# Reading a nanobody interface, one replacement at a time

The target is a YCII-related domain-containing protein from Actinomycetes, and the sequence shown may be only one domain of it. The binder is a nanobody, a single antibody domain that reaches its target mainly through three loops, CDR1, CDR2 and CDR3. None of these binders was made or tested in a laboratory: the structures are models, and every effect on binding is a prediction.

Target sequence: MFVITLSYVADLDRIDEAMDDHREWVDGQFEDGVFVASGAMVPRTGGVILAAGLERPELEARLALDPFQQKGLAEYTIVEFAPRKVVPGLERLQA

Starting binder sequence: QVQLVESGGGVVQPGRSLRLSCAASGSGFTAGNAGWYRQAPGKQRELVASIVIESGRTNYADSVKGRFTISRDNSKNTMYLQMNSLKPEDTAVYYCYALARPLSPSRRRKPSLYWGQGTQVTVSS

Residues are numbered sequentially along each chain, not by an antibody numbering scheme.

## The site on the target

The modelled site lies mostly on helices. One stretch, from Gly28 to Asp32, carries the acidic residues Glu31 and Asp32. Another, from Pro57 to Gln70, offers the nonpolar surfaces of Pro57, Ala61, Ala64 and Leu65, the positive charge of Arg62, and the polar Gln69 and Gln70.

In the starting design, the binder's CDR1 and CDR2 covered the region from Ala61 to Gln70. Its CDR3 ran from Ala61 and Arg62 to the acidic pair, with Leu113 near Pro57 and Glu58. The framework residues Tyr37 and Trp115 also met Pro57. Each design below was compared with the best design so far, and replaced it only if computed binding improved.

## CDR1 beside Leu65

The first design carried G32E. Gly32 sits in the binder's CDR1, where it made only slight contact with the target's Leu65. The replacement was superior by the score, and Glu32 was carried forward. The new side chain lay against Leu65, probably because glutamate has a chain long enough to cover a surface that glycine leaves open. Nearby, the binder's Asn33 lost its own contact with Leu65, while Val52 gained one with Ala64.

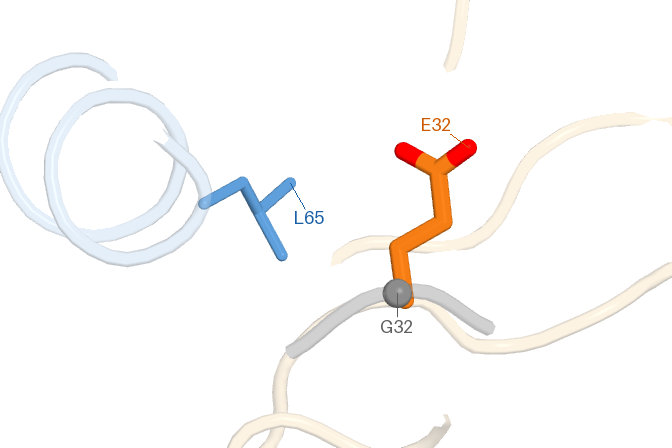
Close-up of G32E beside the target's Leu65, with the old side chain in gray, the new one in orange and the target residue in blue. Here and below, any dashes link polar atoms that lie close in one sampled model; a bond that most other predictions lack is treated as absent in the text.

## CDR3 across the acidic pair and Arg62

The next design introduced P102F in the binder's CDR3. Pro102 had no lasting contact with the target. The replacement was predicted to be strongly damaging, so Pro102 stayed. Phe102 touched nothing steadily either, but its neighbors changed: Arg101 lost its salt bridge with the target's Asp32, and Arg108 left Gly28 while gaining a salt bridge with Glu31. Phenylalanine's bulk may have disturbed the loop, though the contacts do not settle the matter.

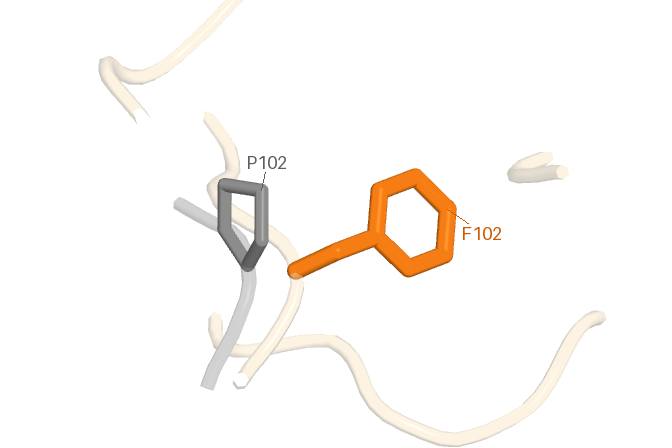
Close-up of P102F, with no target residue close enough to be drawn.

Attention then moved to Arg108, also in CDR3, with the design R108T. In the best design so far, this arginine's side chain hydrogen-bonded to the backbone of the target's Gly28, lay against Gly28 and Glu31, and formed a salt bridge with Asp32. Computed binding went down, and the arginine was kept. Thr108 held no steady contact, and Val52 lost its touch on Ala64. Threonine is shorter and uncharged, so it probably could not replace the attraction to the acidic pair.

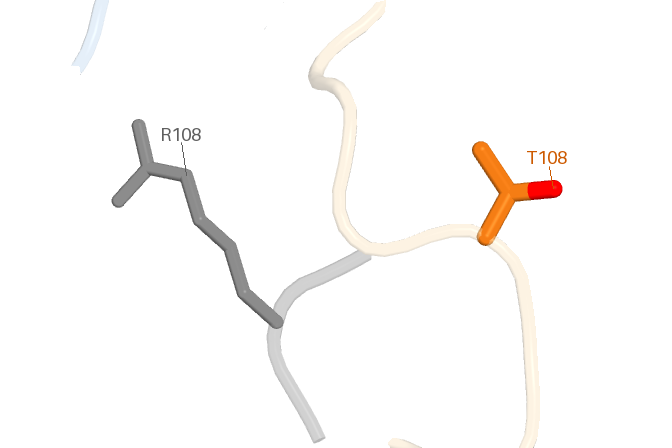
Close-up of R108T, with the old binder laid onto the new pose and no target residue close enough to be drawn.

A paired design combined S55I in CDR2 with P111T in CDR3. Ser55 had hydrogen-bonded to the target's Gln70, while Pro111 had rested against Arg62. Together the two were inferior by the score, and neither was adopted. Ile55 still lay against Gln70 but without the hydrogen bond, and Thr111 made a hydrogen bond to Arg62 through its own backbone. Arg108 also lost its links to Gly28 and Asp32. The lost polar contacts may have contributed, but the pair cannot show which replacement mattered more.

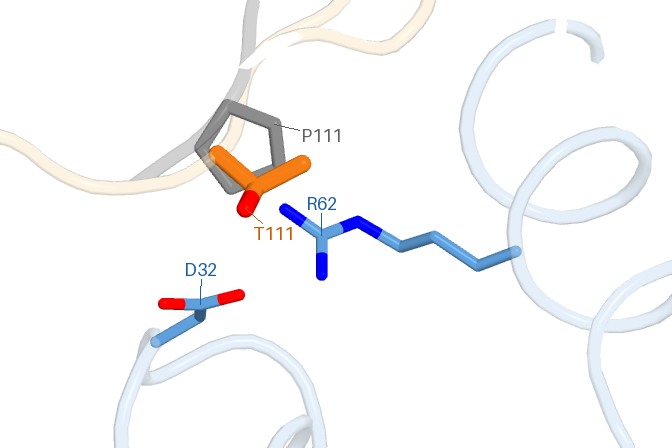
Close-up of P111T near the target's Asp32 and Arg62.

Position 108 was varied again with R108N, which removed the same arginine contacts with Gly28, Glu31 and Asp32. This replacement was computed to be unfavorable, and Arg108 remained. Asn108 made no steady contact, Arg101 lost its salt bridge with Asp32, and Pro111 came away from Arg62. Asparagine is polar but carries no charge, which again suggests that polarity alone was not enough beside two acids.

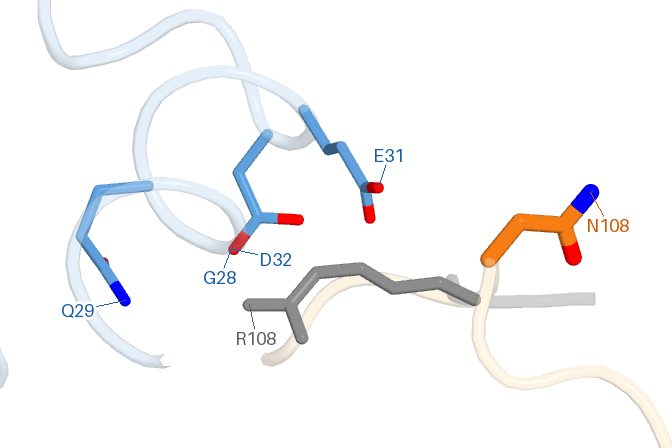
Close-up of R108N near the target's Gly28, Gln29, Glu31 and Asp32.

Another design put histidine in the same place, R108H, in exchange for the same set of arginine contacts. It too was predicted to be damaging, and the best design so far did not change. His108 only grazed Glu31, and the salt bridge between Arg101 and Asp32 was lost once more. Histidine is shorter than arginine and usually mostly uncharged at neutral pH, so a weaker pull toward the acidic pair is a likely reason.

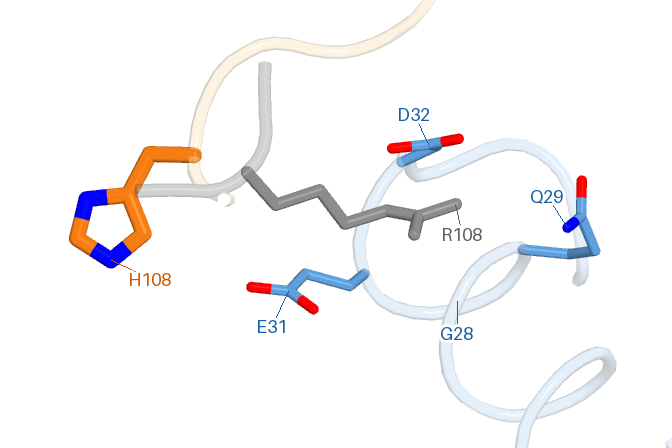
Close-up of R108H near the target's Gly28, Gln29, Glu31 and Asp32.

Two positions along the loop, K110D exchanged a positive side chain for a negative one. Lys110 had lain against the target's Asp32. Computed binding went down by a wide margin, and Lys110 was retained. The model gave no dependable placement for Asp110, so its new contacts cannot be read. Even so, a negative charge brought toward Asp32 would be expected to repel it.

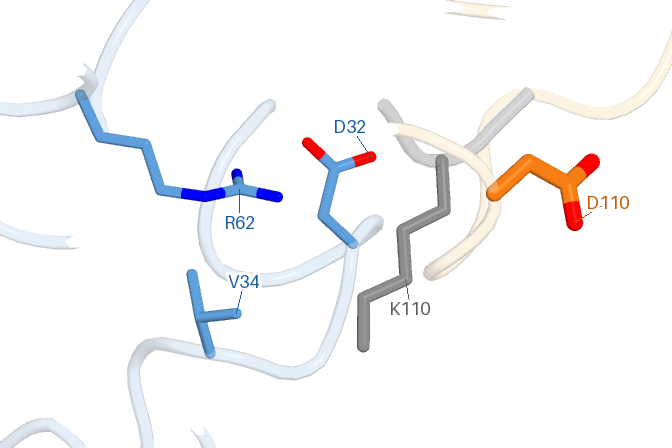
Close-up of K110D near the target's Asp32, Val34 and Arg62.

The same lysine was then changed together with its neighbor, in a design carrying K110Q and P111K. Lys110 had rested on Asp32, and Pro111 on Arg62. The pair was far inferior by the score and was set aside. Gln110 found no steady partner, Lys111 brought a positive charge close to the positive Arg62, and Arg108 lost its contacts with Gly28 and Glu31. Repulsion at Arg62 is a plausible part of the loss, but the two replacements were not separated.

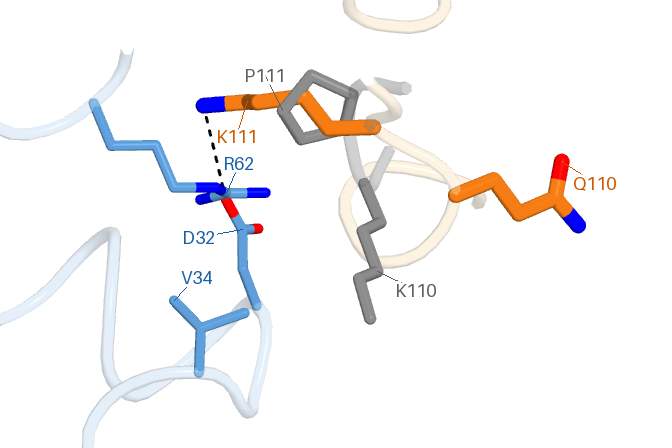
Close-up of K110Q and P111K near the target's Asp32, Val34 and Arg62.

## Where CDR1 and CDR3 flank the helix

The next design joined N33V in CDR1 with P111S in CDR3. Asn33 had touched the target's Ala61 and hydrogen-bonded to its backbone, while Pro111 had lain against Arg62. The pair was predicted to be advantageous, and both replacements were carried forward. Val33 now covered Ala61 and Leu65, and the backbone of Ser111 hydrogen-bonded to Arg62. There were costs: Val52 lost Leu65, and Arg101 came close to the like-charged Arg62. A nonpolar valine plausibly suits the nonpolar surface here, although the gain belongs to the pair.

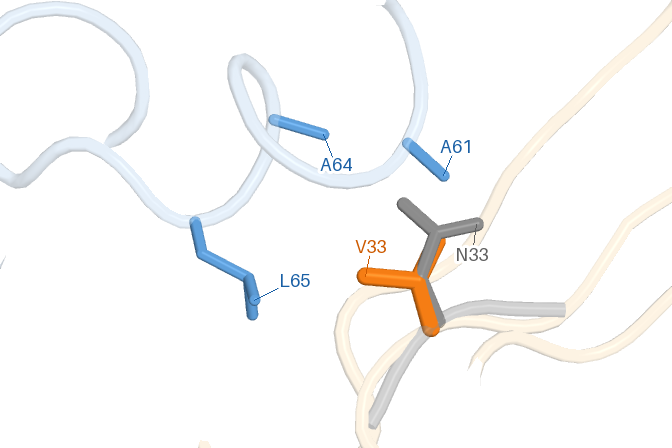
Close-up of N33V near the target's Ala61, Ala64 and Leu65.

Both of those positions changed again in V33M with S111E. Val33 had covered Ala61 and Leu65, and Ser111 had its backbone hydrogen bond to Arg62. This design was computed to be highly unfavorable, so Val33 and Ser111 stayed. Met33 touched Ala61 and Ala64 instead. Glu111 kept the backbone hydrogen bond but placed a negative charge near Asp32, and Ser55 lost its hydrogen bond to Gln70. Repulsion from Asp32 is a likely contributor, though methionine's share is unknown.

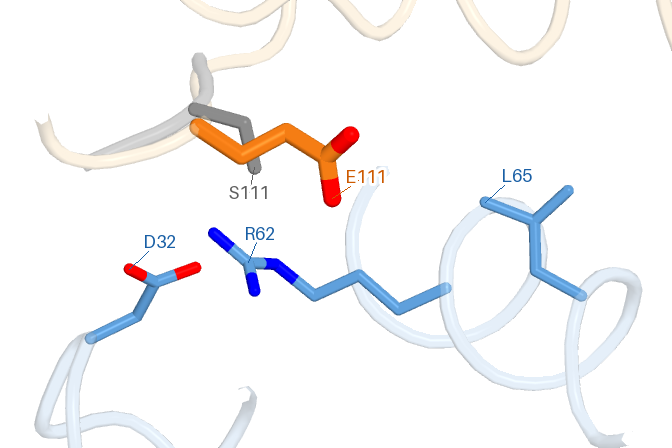
Close-up of S111E near the target's Asp32, Arg62 and Leu65.

## CDR1 and CDR2 toward Gln70

E32I and S55H came next as a pair. Glu32 had lain against the target's Leu65, and Ser55 had hydrogen-bonded to Gln70. Their combined effect was predicted to be severely damaging, and neither was kept. Ile32 still covered Leu65, so that contact does not explain the drop. His55 made only slight contact with Gln70, and Arg108 in CDR3 lost its hold on Gly28. The missing hydrogen bond to Gln70 may have played a part, but the pair leaves the cause open.

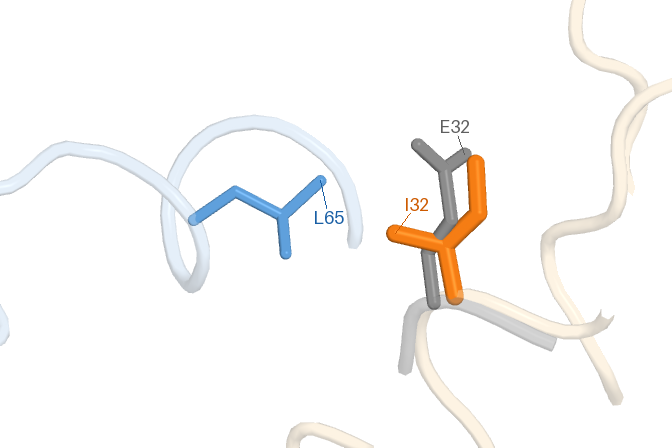
Close-up of E32I beside the target's Leu65.

In R57I with S111T, the CDR2 residue Arg57 gave up a side chain that had hydrogen-bonded to the backbone of Gln69 and Gln70 and lain along Gln70. Ser111 had contributed its backbone hydrogen bond to Arg62. The design was inferior by the score, leaving the best design so far in place. Ile57 still touched Gln70 but lacked the hydrogen bonds, Thr111 kept the backbone bond, and Arg108 again lost Gly28. Isoleucine cannot hydrogen-bond through its side chain, which may account for some of the decline.

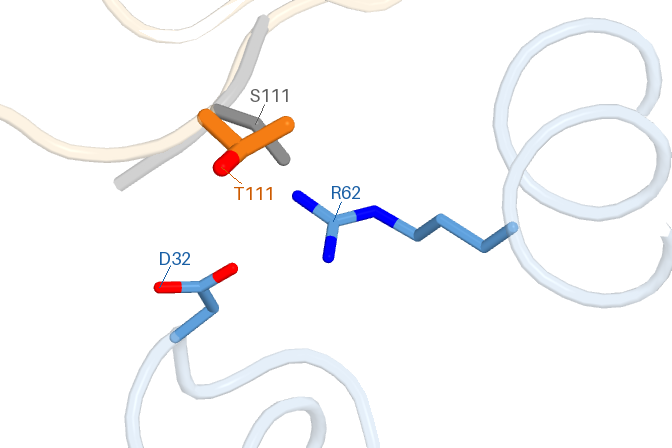
Close-up of S111T near the target's Asp32 and Arg62.

## The nonpolar side of CDR3

L113Y altered a CDR3 leucine that had lain against the target's Pro57 and Glu58. Computed binding went down sharply, and Leu113 was kept. Tyr113 touched the same two residues, but the whole pose shifted: Arg101 lost its salt bridge with Asp32, and Arg108 no longer lay against Glu31. The larger aromatic ring probably needed more room than the leucine had used.

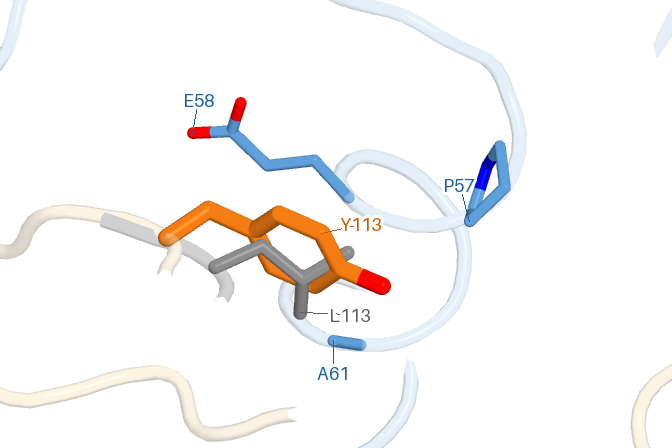
Close-up of L113Y near the target's Pro57, Glu58 and Ala61.

L99I was a subtler exchange, between side chains of equal size but different branching. Leu99, in CDR3, had rested against Ala61 and Arg62. The replacement was nevertheless predicted to be strongly damaging, and Leu99 remained. Ile99 met Glu58 and Ala61 instead, and Leu113 lost Pro57. The different branching may fit less well, but these modest contact changes do not fully explain so large a drop.

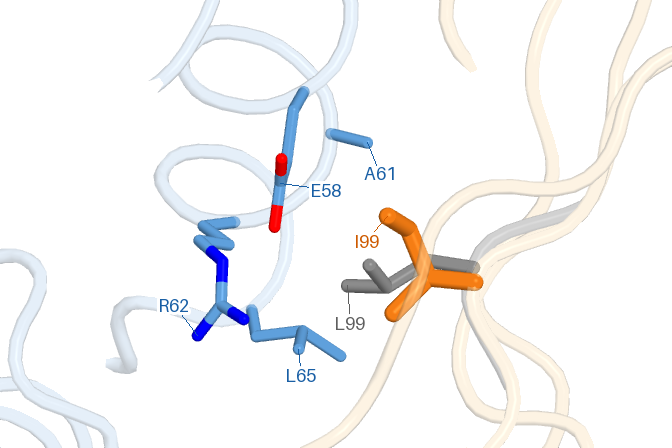
Close-up of L99I near the target's Glu58, Ala61, Arg62 and Leu65.

Another pair, R57L with L113T, touched both CDR2 and CDR3. Arg57 had held the backbone of Gln69 and Gln70 and lain along Gln70, and Leu113 had covered Pro57 and Glu58. Together they were computed to be tolerated, with binding about level, so the best design so far was not replaced. Leu57 kept its contact with Gln70 without the hydrogen bonds, and Thr113 kept only Glu58. The contacts lost were apparently not essential in this combination, or one change offset the other.

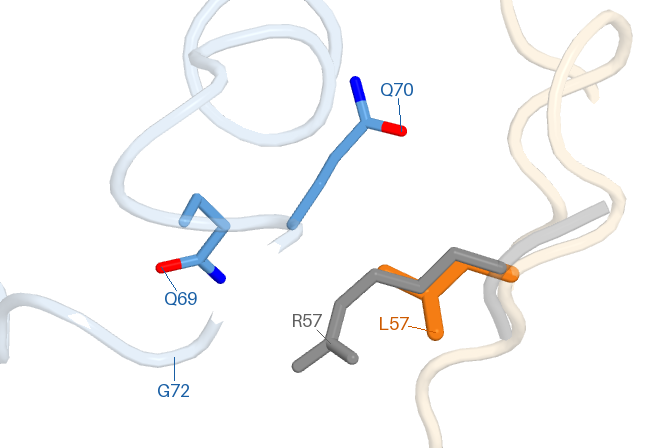
Close-up of R57L near the target's Gln69, Gln70 and Gly72.

Y97K and L113I were also tried together in CDR3. Tyr97 had made slight contact with Ala61, and Leu113 had covered Pro57 and Glu58. The pair was far inferior by the score and was not adopted. Neither new side chain was placed dependably, so the contacts offer no explanation. A charged lysine may suit the nonpolar surface near Ala61 poorly, but the effect cannot be assigned to either replacement.

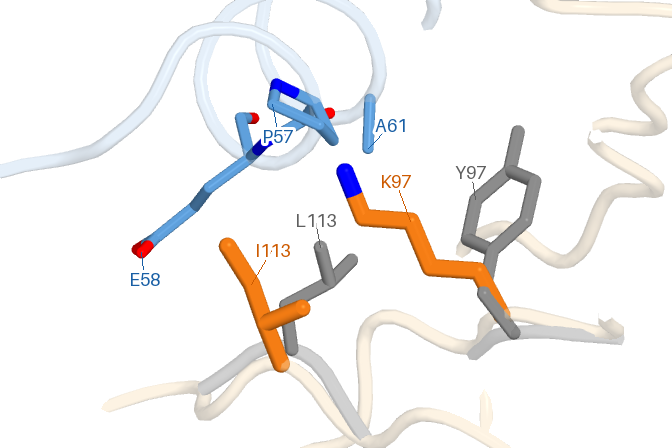
Close-up of Y97K and L113I near the target's Pro57, Glu58 and Ala61, with the variant laid onto the earlier design's pose.

## The overall best design

The best design overall was the one carrying G32E, N33V and P111S. It was predicted to bind far better than the starting design, although its modelled interface is only moderately confident.

Best binder sequence: QVQLVESGGGVVQPGRSLRLSCAASGSGFTAEVAGWYRQAPGKQRELVASIVIESGRTNYADSVKGRFTISRDNSKNTMYLQMNSLKPEDTAVYYCYALARPLSPSRRRKSSLYWGQGTQVTVSS

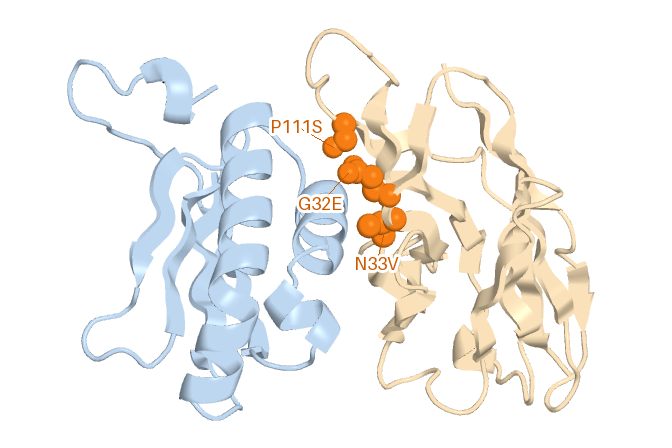
The whole final complex, with the target in pale blue, the binder in pale orange and the side chains that differ from the start as orange spheres.

## What this target wants from a binder

The predictions most clearly favor positive charge facing the target's Glu31 and Asp32. Arginine at binder position 108 outscored threonine, asparagine and histidine, each tried alone. Lysine at 110 was strongly preferred to aspartate, and Arg101, never varied itself, often lost its salt bridge with Asp32 in weaker designs. Negative side chains facing these acids are best avoided.

Around Ala61 and Leu65, the predictions favor nonpolar cover. Leucine at 99 was clearly preferred to isoleucine, and valine at 33 was favored alongside Ser111. Glutamate at 32 helped on its own, while isoleucine there was tested only within a losing pair.

At 111, beside Arg62 and Asp32, serine belonged to the best combination. Lysine, glutamate and threonine there appeared only in losing pairs, so their individual effects remain uncertain, although charge repulsion is a reason for caution with the first two. Near Pro57, tyrosine at 113 was disfavored, whereas threonine was tolerated together with R57L. Toward Gln70, Ser55 and Arg57 supply hydrogen bonds, but the tolerated R57L pair suggests that those from Arg57 may be dispensable. Finally, Pro102 is a reminder that a residue without steady target contact can still matter: a bulky phenylalanine there was strongly disfavored.